The target was a Gfo/Idh/MocA-like oxidoreductase N-terminal domain-containing protein from flowering plants (Mesangiospermae), and the sequence used may be just one domain of it.

Target sequence: MTNPPPQIAIIGAGTFVKTQYLPRLAEITDLVVVKAIWSRTEESARGAVEIGRKIFPEVECKWGETGLDEIIQDSSIVAVAVVLAGQTQALSFSL

The site spanned a helix (Y21, R24, L25, E27), strands (I8, A79, T88 to S92) and hydrophobic loop residues (P6, I28, L31, V32, V78). The binder was a nanobody of 123 residues.

Starting sequence: EVQLVESGGGLVQPGGSLTLSCAASGFTLGNFPAAWYRQAPGKKRELVAGIDSDGSTKYMDSVKGRFTISRDNAKNSVYLQMNSLRAEDTAVYYCATLPPGYLGDLPSAVLLWGQGTLVTVSS

Modelled complex:
Amino acid sequence: MTNPPPQIAIIGAGTFVKTQYLPRLAEITDLVVVKAIWSRTEESARGAVEIGRKIFPEVECKWGETGLDEIIQDSSIVAVAVVLAGQTQALSFSL
Amino acid sequence: EVQLVESGGGLVQPGGSLTLSCAASGFTLGNFPAAWYRQAPGKKRELVAGIDSDGSTKYMDSVKGRFTISRDNAKNSVYLQMNSLRAEDTAVYYCATLPPGYLGDLPSAVLLWGQGTLVTVSS
Repeated sequence: MTNPPPQIAIIGAGTFVKTQYLPRLAEITDLVVVKAIWSRTEESARGAVEIGRKIFPEVECKWGETGLDEIIQDSSIVAVAVVLAGQTQALSFSL
Repeated sequence: EVQLVESGGGLVQPGGSLTLSCAASGFTLGNFPAAWYRQAPGKKRELVAGIDSDGSTKYMDSVKGRFTISRDNAKNSVYLQMNSLRAEDTAVYYCATLPPGYLGDLPSAVLLWGQGTLVTVSS
């Protein structure tokens, strides 16, 4: 019996997320699924989600304070990857 | 399907040398940072050395000048050359992959772990 891959959220929607982070994850979709991508603005989040849906068809677009709260409170998301200003950081959430 | 397999561990005398190898399958290792971590009994798993896709490296202070991480993308592999080994280097060594662009030391950030290979430095 194979467990489903853990689900993560990406906090950030800049150029690195769109051109490097998301395309590289396409090789390891057996290890991780991106459930949500968040940015401060809707426009930025939608740009990254457009690319992300080619790899993770069910990825959700989140933005602003409300979108961040939804990610933090989503118990199906086990970690977040903070990808801002060229830095990447992953945090693990457990129940 | 995707995995990392370490090899090259063993028993070595203080002052000796050992080369660890890690082969990746099912994905292109060169698209991700790769790292070696180690865990001695009763201790936390700690970063030893890491190498990013652009060839940038990071070493813990106690191994600088003694250990060298390297990568061979054609063989989809990463290596750790360990010289001037000391008893304190005794641990299980783990190959790992990290998120693109991240060469930090947090074990919780690791995307994929190998099974580990034991290095024992003893007289």

All structures and binding outcomes here were computed, and none was measured in an assay. Each step was made on the current lead, initially the starting design, and compared with it. Residues below belong to the binder unless marked as the target's.

Step 1 made P100L+Y102T+L111W in CDR3, and predicted engagement of the target waned. P100 had rested against target F16, Y21 and R24, with a backbone hydrogen bond to target T88. Y102 had covered target T88 and Q89, while L111 only grazed target I28 and L31. The variant could not be placed reliably, and no single mutation could be blamed.

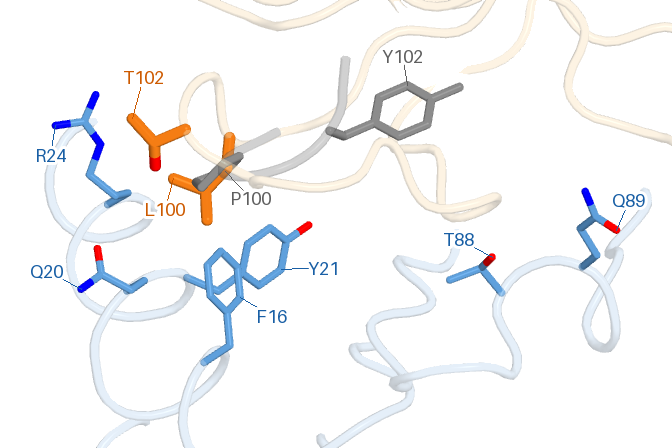
P100L+Y102T near target F16, Y21, R24, T88 and Q89, with old side chains in gray, new ones in orange and target residues in blue. These views use one predicted model apiece and draw its polar contacts as dashes; the discussion ignores those that don't recur across predictions.

The short version for step 2, P100V alone: likely worse binding. No dependable pose emerged. Valine is hydrophobic and close to proline in size, so the loss suggested that the ring's shape, or its restraint of the backbone, mattered.

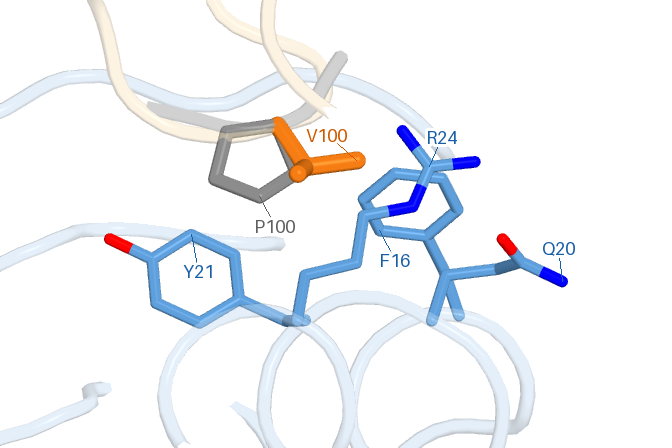
P100V beside target F16, Q20, Y21 and R24.

In step 3, the S56G variant, the binder's modelled hold was about the same. Neither serine nor glycine at this CDR2 position kept up any contact with the target, and the mutation was not retained.

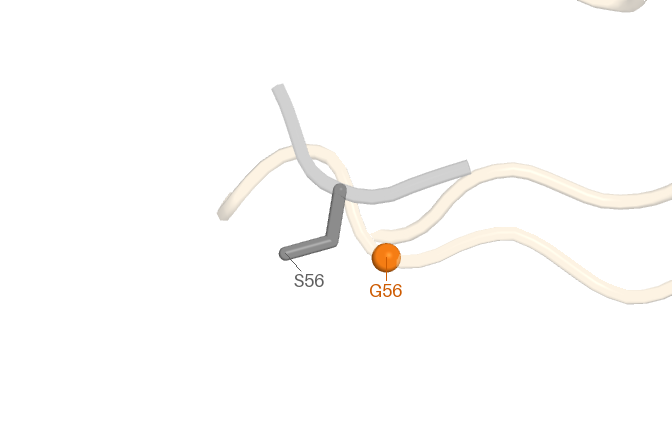
S56G, with no target residue near enough to draw.

Predicted binding after step 4, F32N, was reduced. This CDR1 ring had lain against target R24 and I28, a good match for arginine's long stem and isoleucine's hydrocarbon surface. A small polar amide probably could not replace it, and the variant's placement was uncertain.

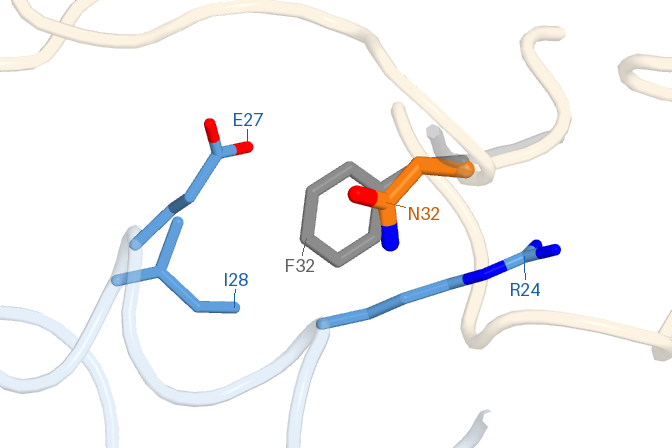
F32N beside target R24, E27 and I28.

With step 5, P99L in CDR3, computed engagement intensified greatly, and the variant became the current lead. Proline had touched target Y21, whereas leucine, in a shifted pose, reached target I8 and A90 on the strands. G101 gained a backbone-to-backbone hydrogen bond with target A90, P100 gained a backbone hydrogen bond to target Y21, and F27 met target E27. In exchange, N31 lost its backbone bond to target R24, P100 left that arginine, and Y102 left target Q89. Leucine plausibly anchored the loop in a hydrophobic patch where its backbone could pair with a strand.

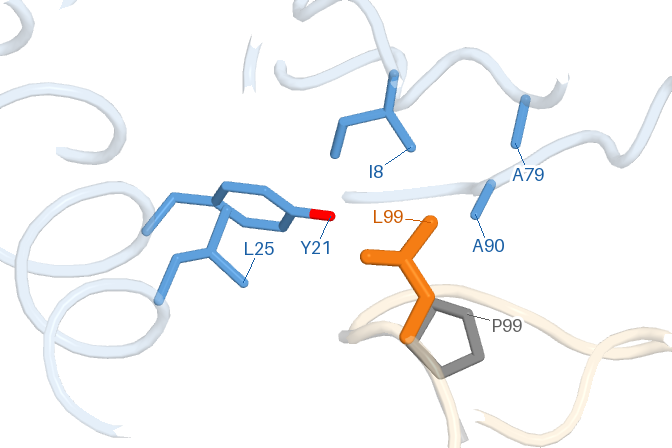
P99L among target I8, Y21, L25, A79 and A90.

The short version for step 6, L29F in CDR1: likely no real change. The larger ring found no lasting target contact, just as leucine had found none, and the current lead stood.

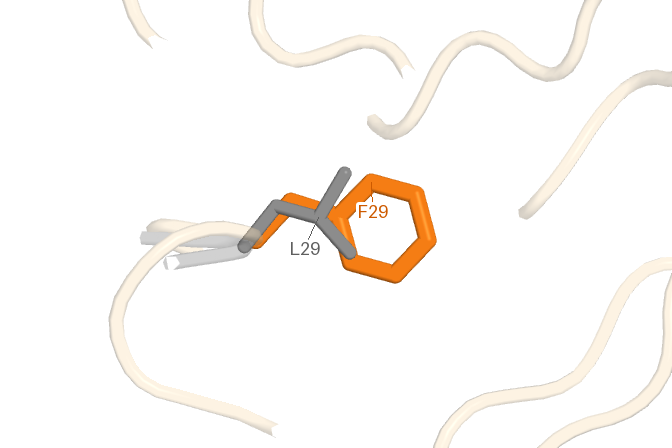
L29F, with no target residue in drawing range.

In step 7, L99E+Y102D+L112E, the predicted hold was far weaker. These CDR3 residues had covered nonpolar surface: L99 on target I8 and A90, Y102 on target A90, and L112 on target L31. Burying carboxylates there would strip them of water without supplying a countercharge, which may explain why no credible pose remained.

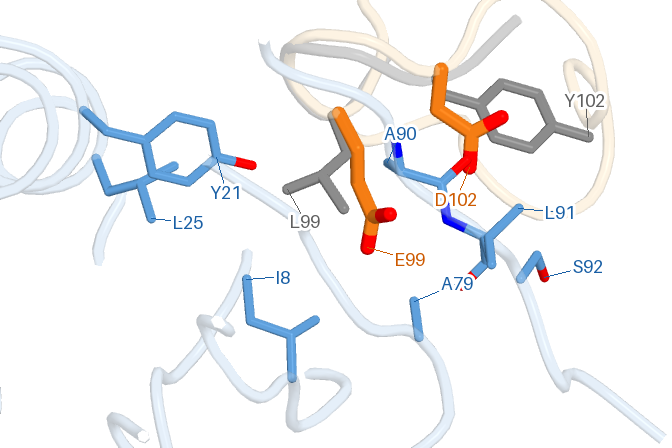
L99E+Y102D near target I8, Y21, A79, A90 and L91.

Modelled binding after step 8, S108P in CDR3, was reduced. Serine had made no consistent contact, and proline only brushed target A90 and S92. L106 picked up target L91, but the G101 bond to target A90 and the F27 contact with target E27 disappeared. In this background, proline may have bent the loop away from its backbone pairing.

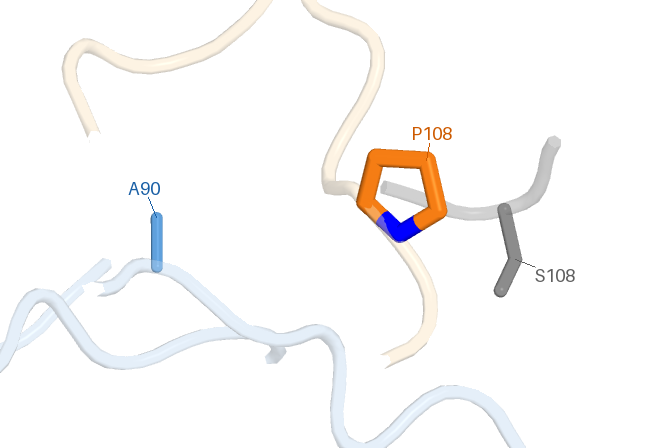
S108P beside target A90.

Step 9 introduced F27R in CDR1, and predicted engagement waned. Phenylalanine had leaned on target E27 and I28. Arginine instead hydrogen-bonded to the backbone of target E27 and formed a salt bridge with target D30, while N31 regained its bond to target R24. However, T28 lost its hydrogen bonds to target E27, and framework V2 came off target L31. The new polar contacts apparently did not repay what they displaced.

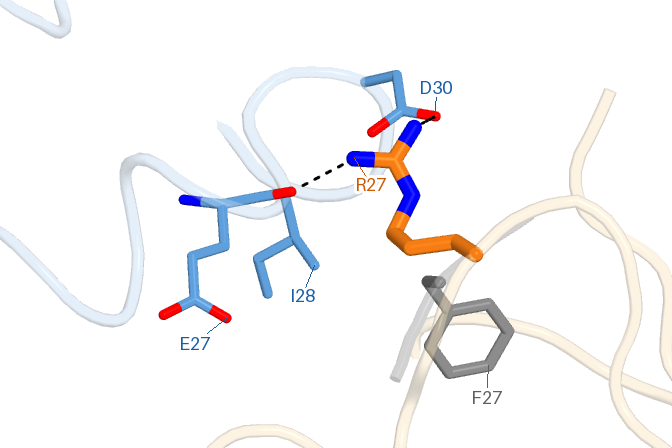
F27R beside target E27, I28 and D30.

The short version for step 10, L99F: likely worse binding. The ring kept leucine's contact with target I8 but not with target A90. Although N31 recovered its bond to target R24, G101 lost its bond to target A90 and F27 left target E27. Hydrophobicity alone seemed insufficient, with phenylalanine perhaps too bulky to let the loop settle against the strand.

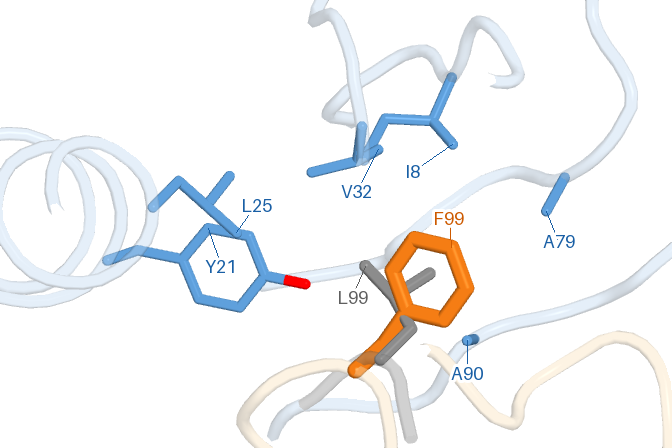
L99F among target I8, Y21, L25, V32, A79 and A90.

In step 11, L29F+S108P+A109L, the computed hold was stronger, and all three mutations entered the current lead. Where A109 in CDR3 had lacked a stable partner, leucine reached target P6 and V78. The pose shifted, and L111 settled on target V32. F29 still had no steady contact, and P108 only skimmed target S92. Since L29F alone had been neutral and S108P alone unfavorable, the added hydrophobic reach of L109 was a plausible contributor, but A109L was never tested by itself.

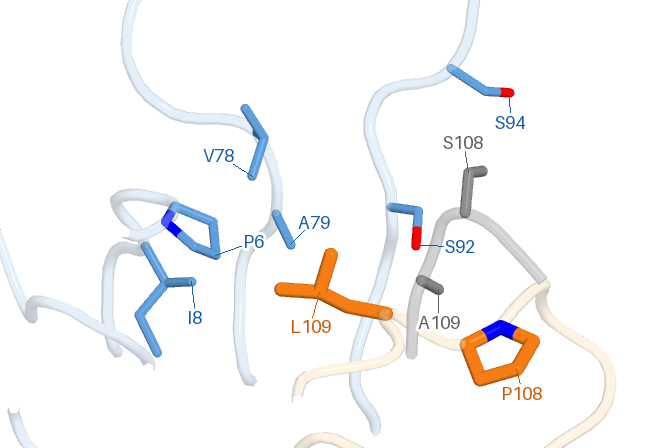
S108P+A109L near target P6, I8, V78, A79 and S92.

Predicted binding after step 12, F32Q+P100F+G101L, was sharply reduced, and the binder could not be positioned with confidence. The mutations removed the ring lying on target R24 and I28, the proline against target Y21, and the glycine paired with target A90. Lost CDR1 packing and a crowded CDR3 could both have contributed.

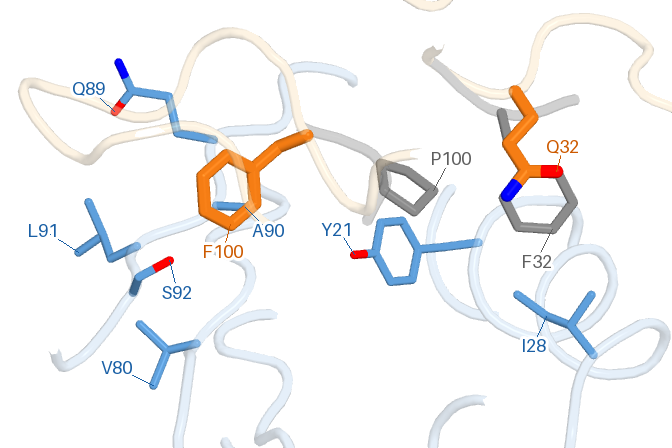
F32Q+P100F near target Y21, I28, Q89 and A90.

With step 13, L112Y, modelled engagement waned. Leucine had sat on target L31, whereas tyrosine lay on target V78 in a different binding pose. The larger, hydroxyl-bearing ring may have fitted poorly in leucine's place, though the rearrangement made a local explanation uncertain.

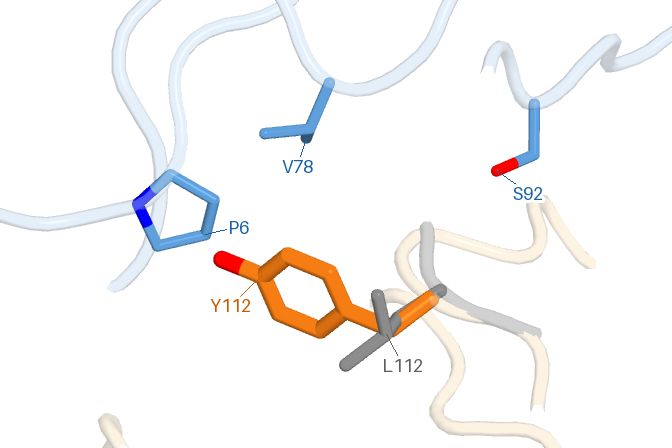
L112Y near target P6, V78 and S92.

The short version for step 14, T28S+P100E+G101Q: likely much worse binding, with no trustworthy pose. Serine could in principle have preserved T28's hydrogen bonds to target E27. Suspicion therefore fell on the long polar side chains replacing P100 and G101 beside target Y21 and A90, although the effects were not separated.

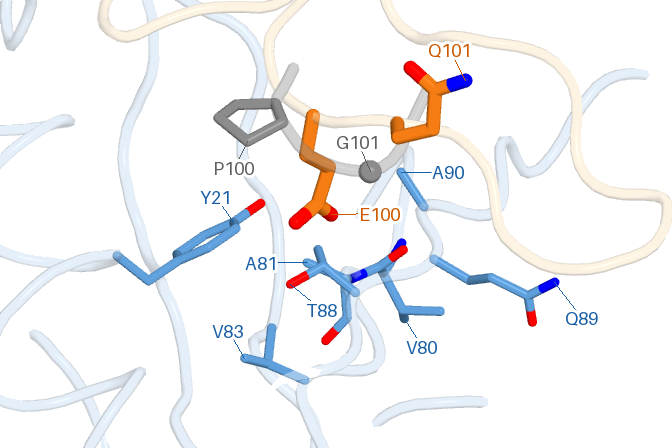
P100E+G101Q near target Y21, T88, Q89 and A90.

In step 15, the reversion P108S, the predicted hold was weaker. Serine gave up proline's faint touch on target S92, and the pose shifted. L109 traded target P6 for target S92, while P100 gained target L25 and Y102 gained target A90. Read alongside step 8, this suggested that proline's value depended on context, perhaps because it helped orient a leucine at 109.

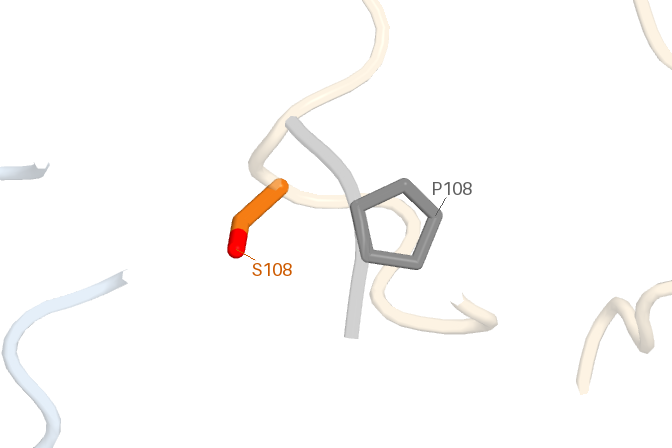
P108S, with no target residue close enough to show.

Computed binding after step 16, P100I+G101L+L109I, was greatly reduced. In a shifted pose, residue 100 moved from target Y21 to target Q89 and A90, and residue 101 lost its backbone bond. I109 merely grazed target A79 and S92, where leucine had covered target P6 and V78. L103 found target A90, but L111 left target V32. All the new side chains were hydrophobic, so shape and backbone geometry were the probable problem.

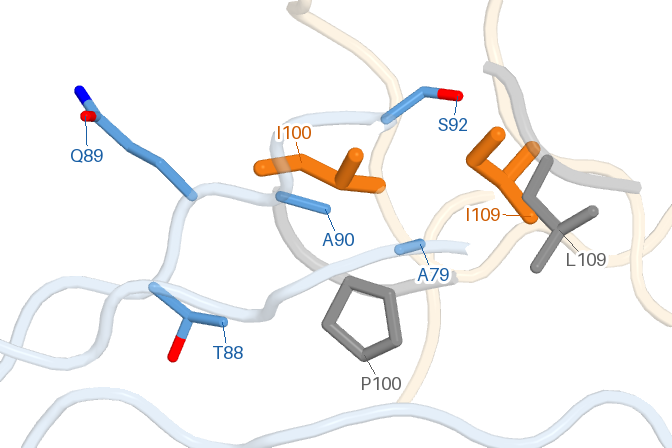
P100I+L109I near target A79, T88, Q89, A90 and S92.

Step 17 made F27I+T28K+L111N, and predicted engagement fell steeply. F27 had lain on target E27 and I28, T28 had hydrogen-bonded to target E27, and L111 had covered target V32. No convincing pose survived, possibly because CDR1 and CDR3 were disturbed together. Offering lysine to the target's glutamate did not rescue the combination.

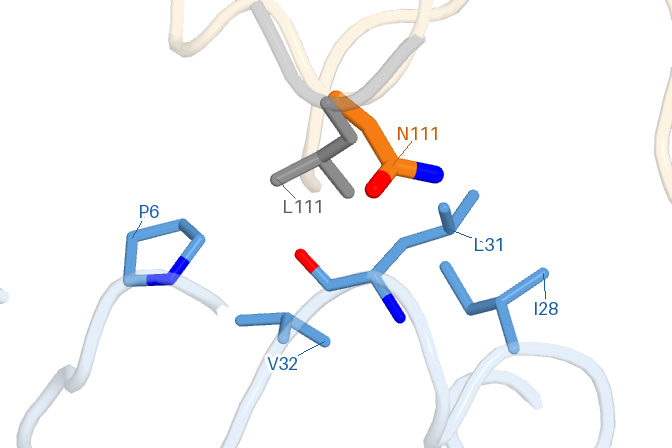
L111N near target P6, I28, L31 and V32.

The short version for step 18, P100V: likely much worse binding. Proline had both packed against target Y21 and hydrogen-bonded to it through the backbone. As in step 2, valine left the pose unresolved, supporting a need for proline's geometry in both backgrounds.

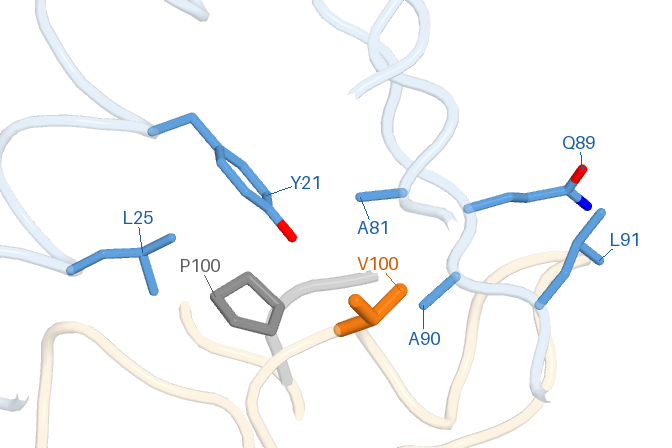
P100V among target Y21, L25, A81, Q89, A90 and L91.

The best design overall came from step 11 and carried L29F+P99L+S108P+A109L. It was predicted to bind far better than the start, with moderate confidence in its modelled interface.

Final sequence: EVQLVESGGGLVQPGGSLTLSCAASGFTFGNFPAAWYRQAPGKKRELVAGIDSDGSTKYMDSVKGRFTISRDNAKNSVYLQMNSLRAEDTAVYYCATLLPGYLGDLPPLVLLWGQGTLVTVSS

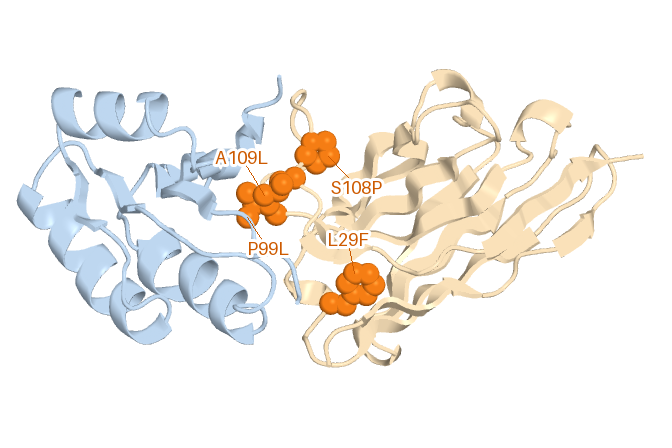
The final complex, with the target in pale blue, the binder in pale orange and the side chains of L29F+P99L+S108P+A109L as orange spheres.

For this target, the predictions favored a CDR3 that combined aliphatic packing with backbone hydrogen bonds. Leucine at 99, on target I8 and A90, did better than proline or phenylalanine. Proline was preferred at 100, against target Y21. G101 paired with target A90, though it was only ever mutated in combination. Further along, L106 met target L91, the P107 backbone bonded to target S92, and leucines at 109, 111 and 112 covered target P6, V78, V32 and L31. Proline at 108 helped only in the background containing F29 and L109.

In CDR1, the predictions favored aromatic rings at 27 and 32 around target I28, with T28 hydrogen-bonding to target E27. Single mutations at the noncontacting positions 29 and 56 made little difference. The models argued against replacing P100, putting charged or polar side chains on the hydrophobic contacts, and enlarging the leucines at 99 or 112 into aromatics.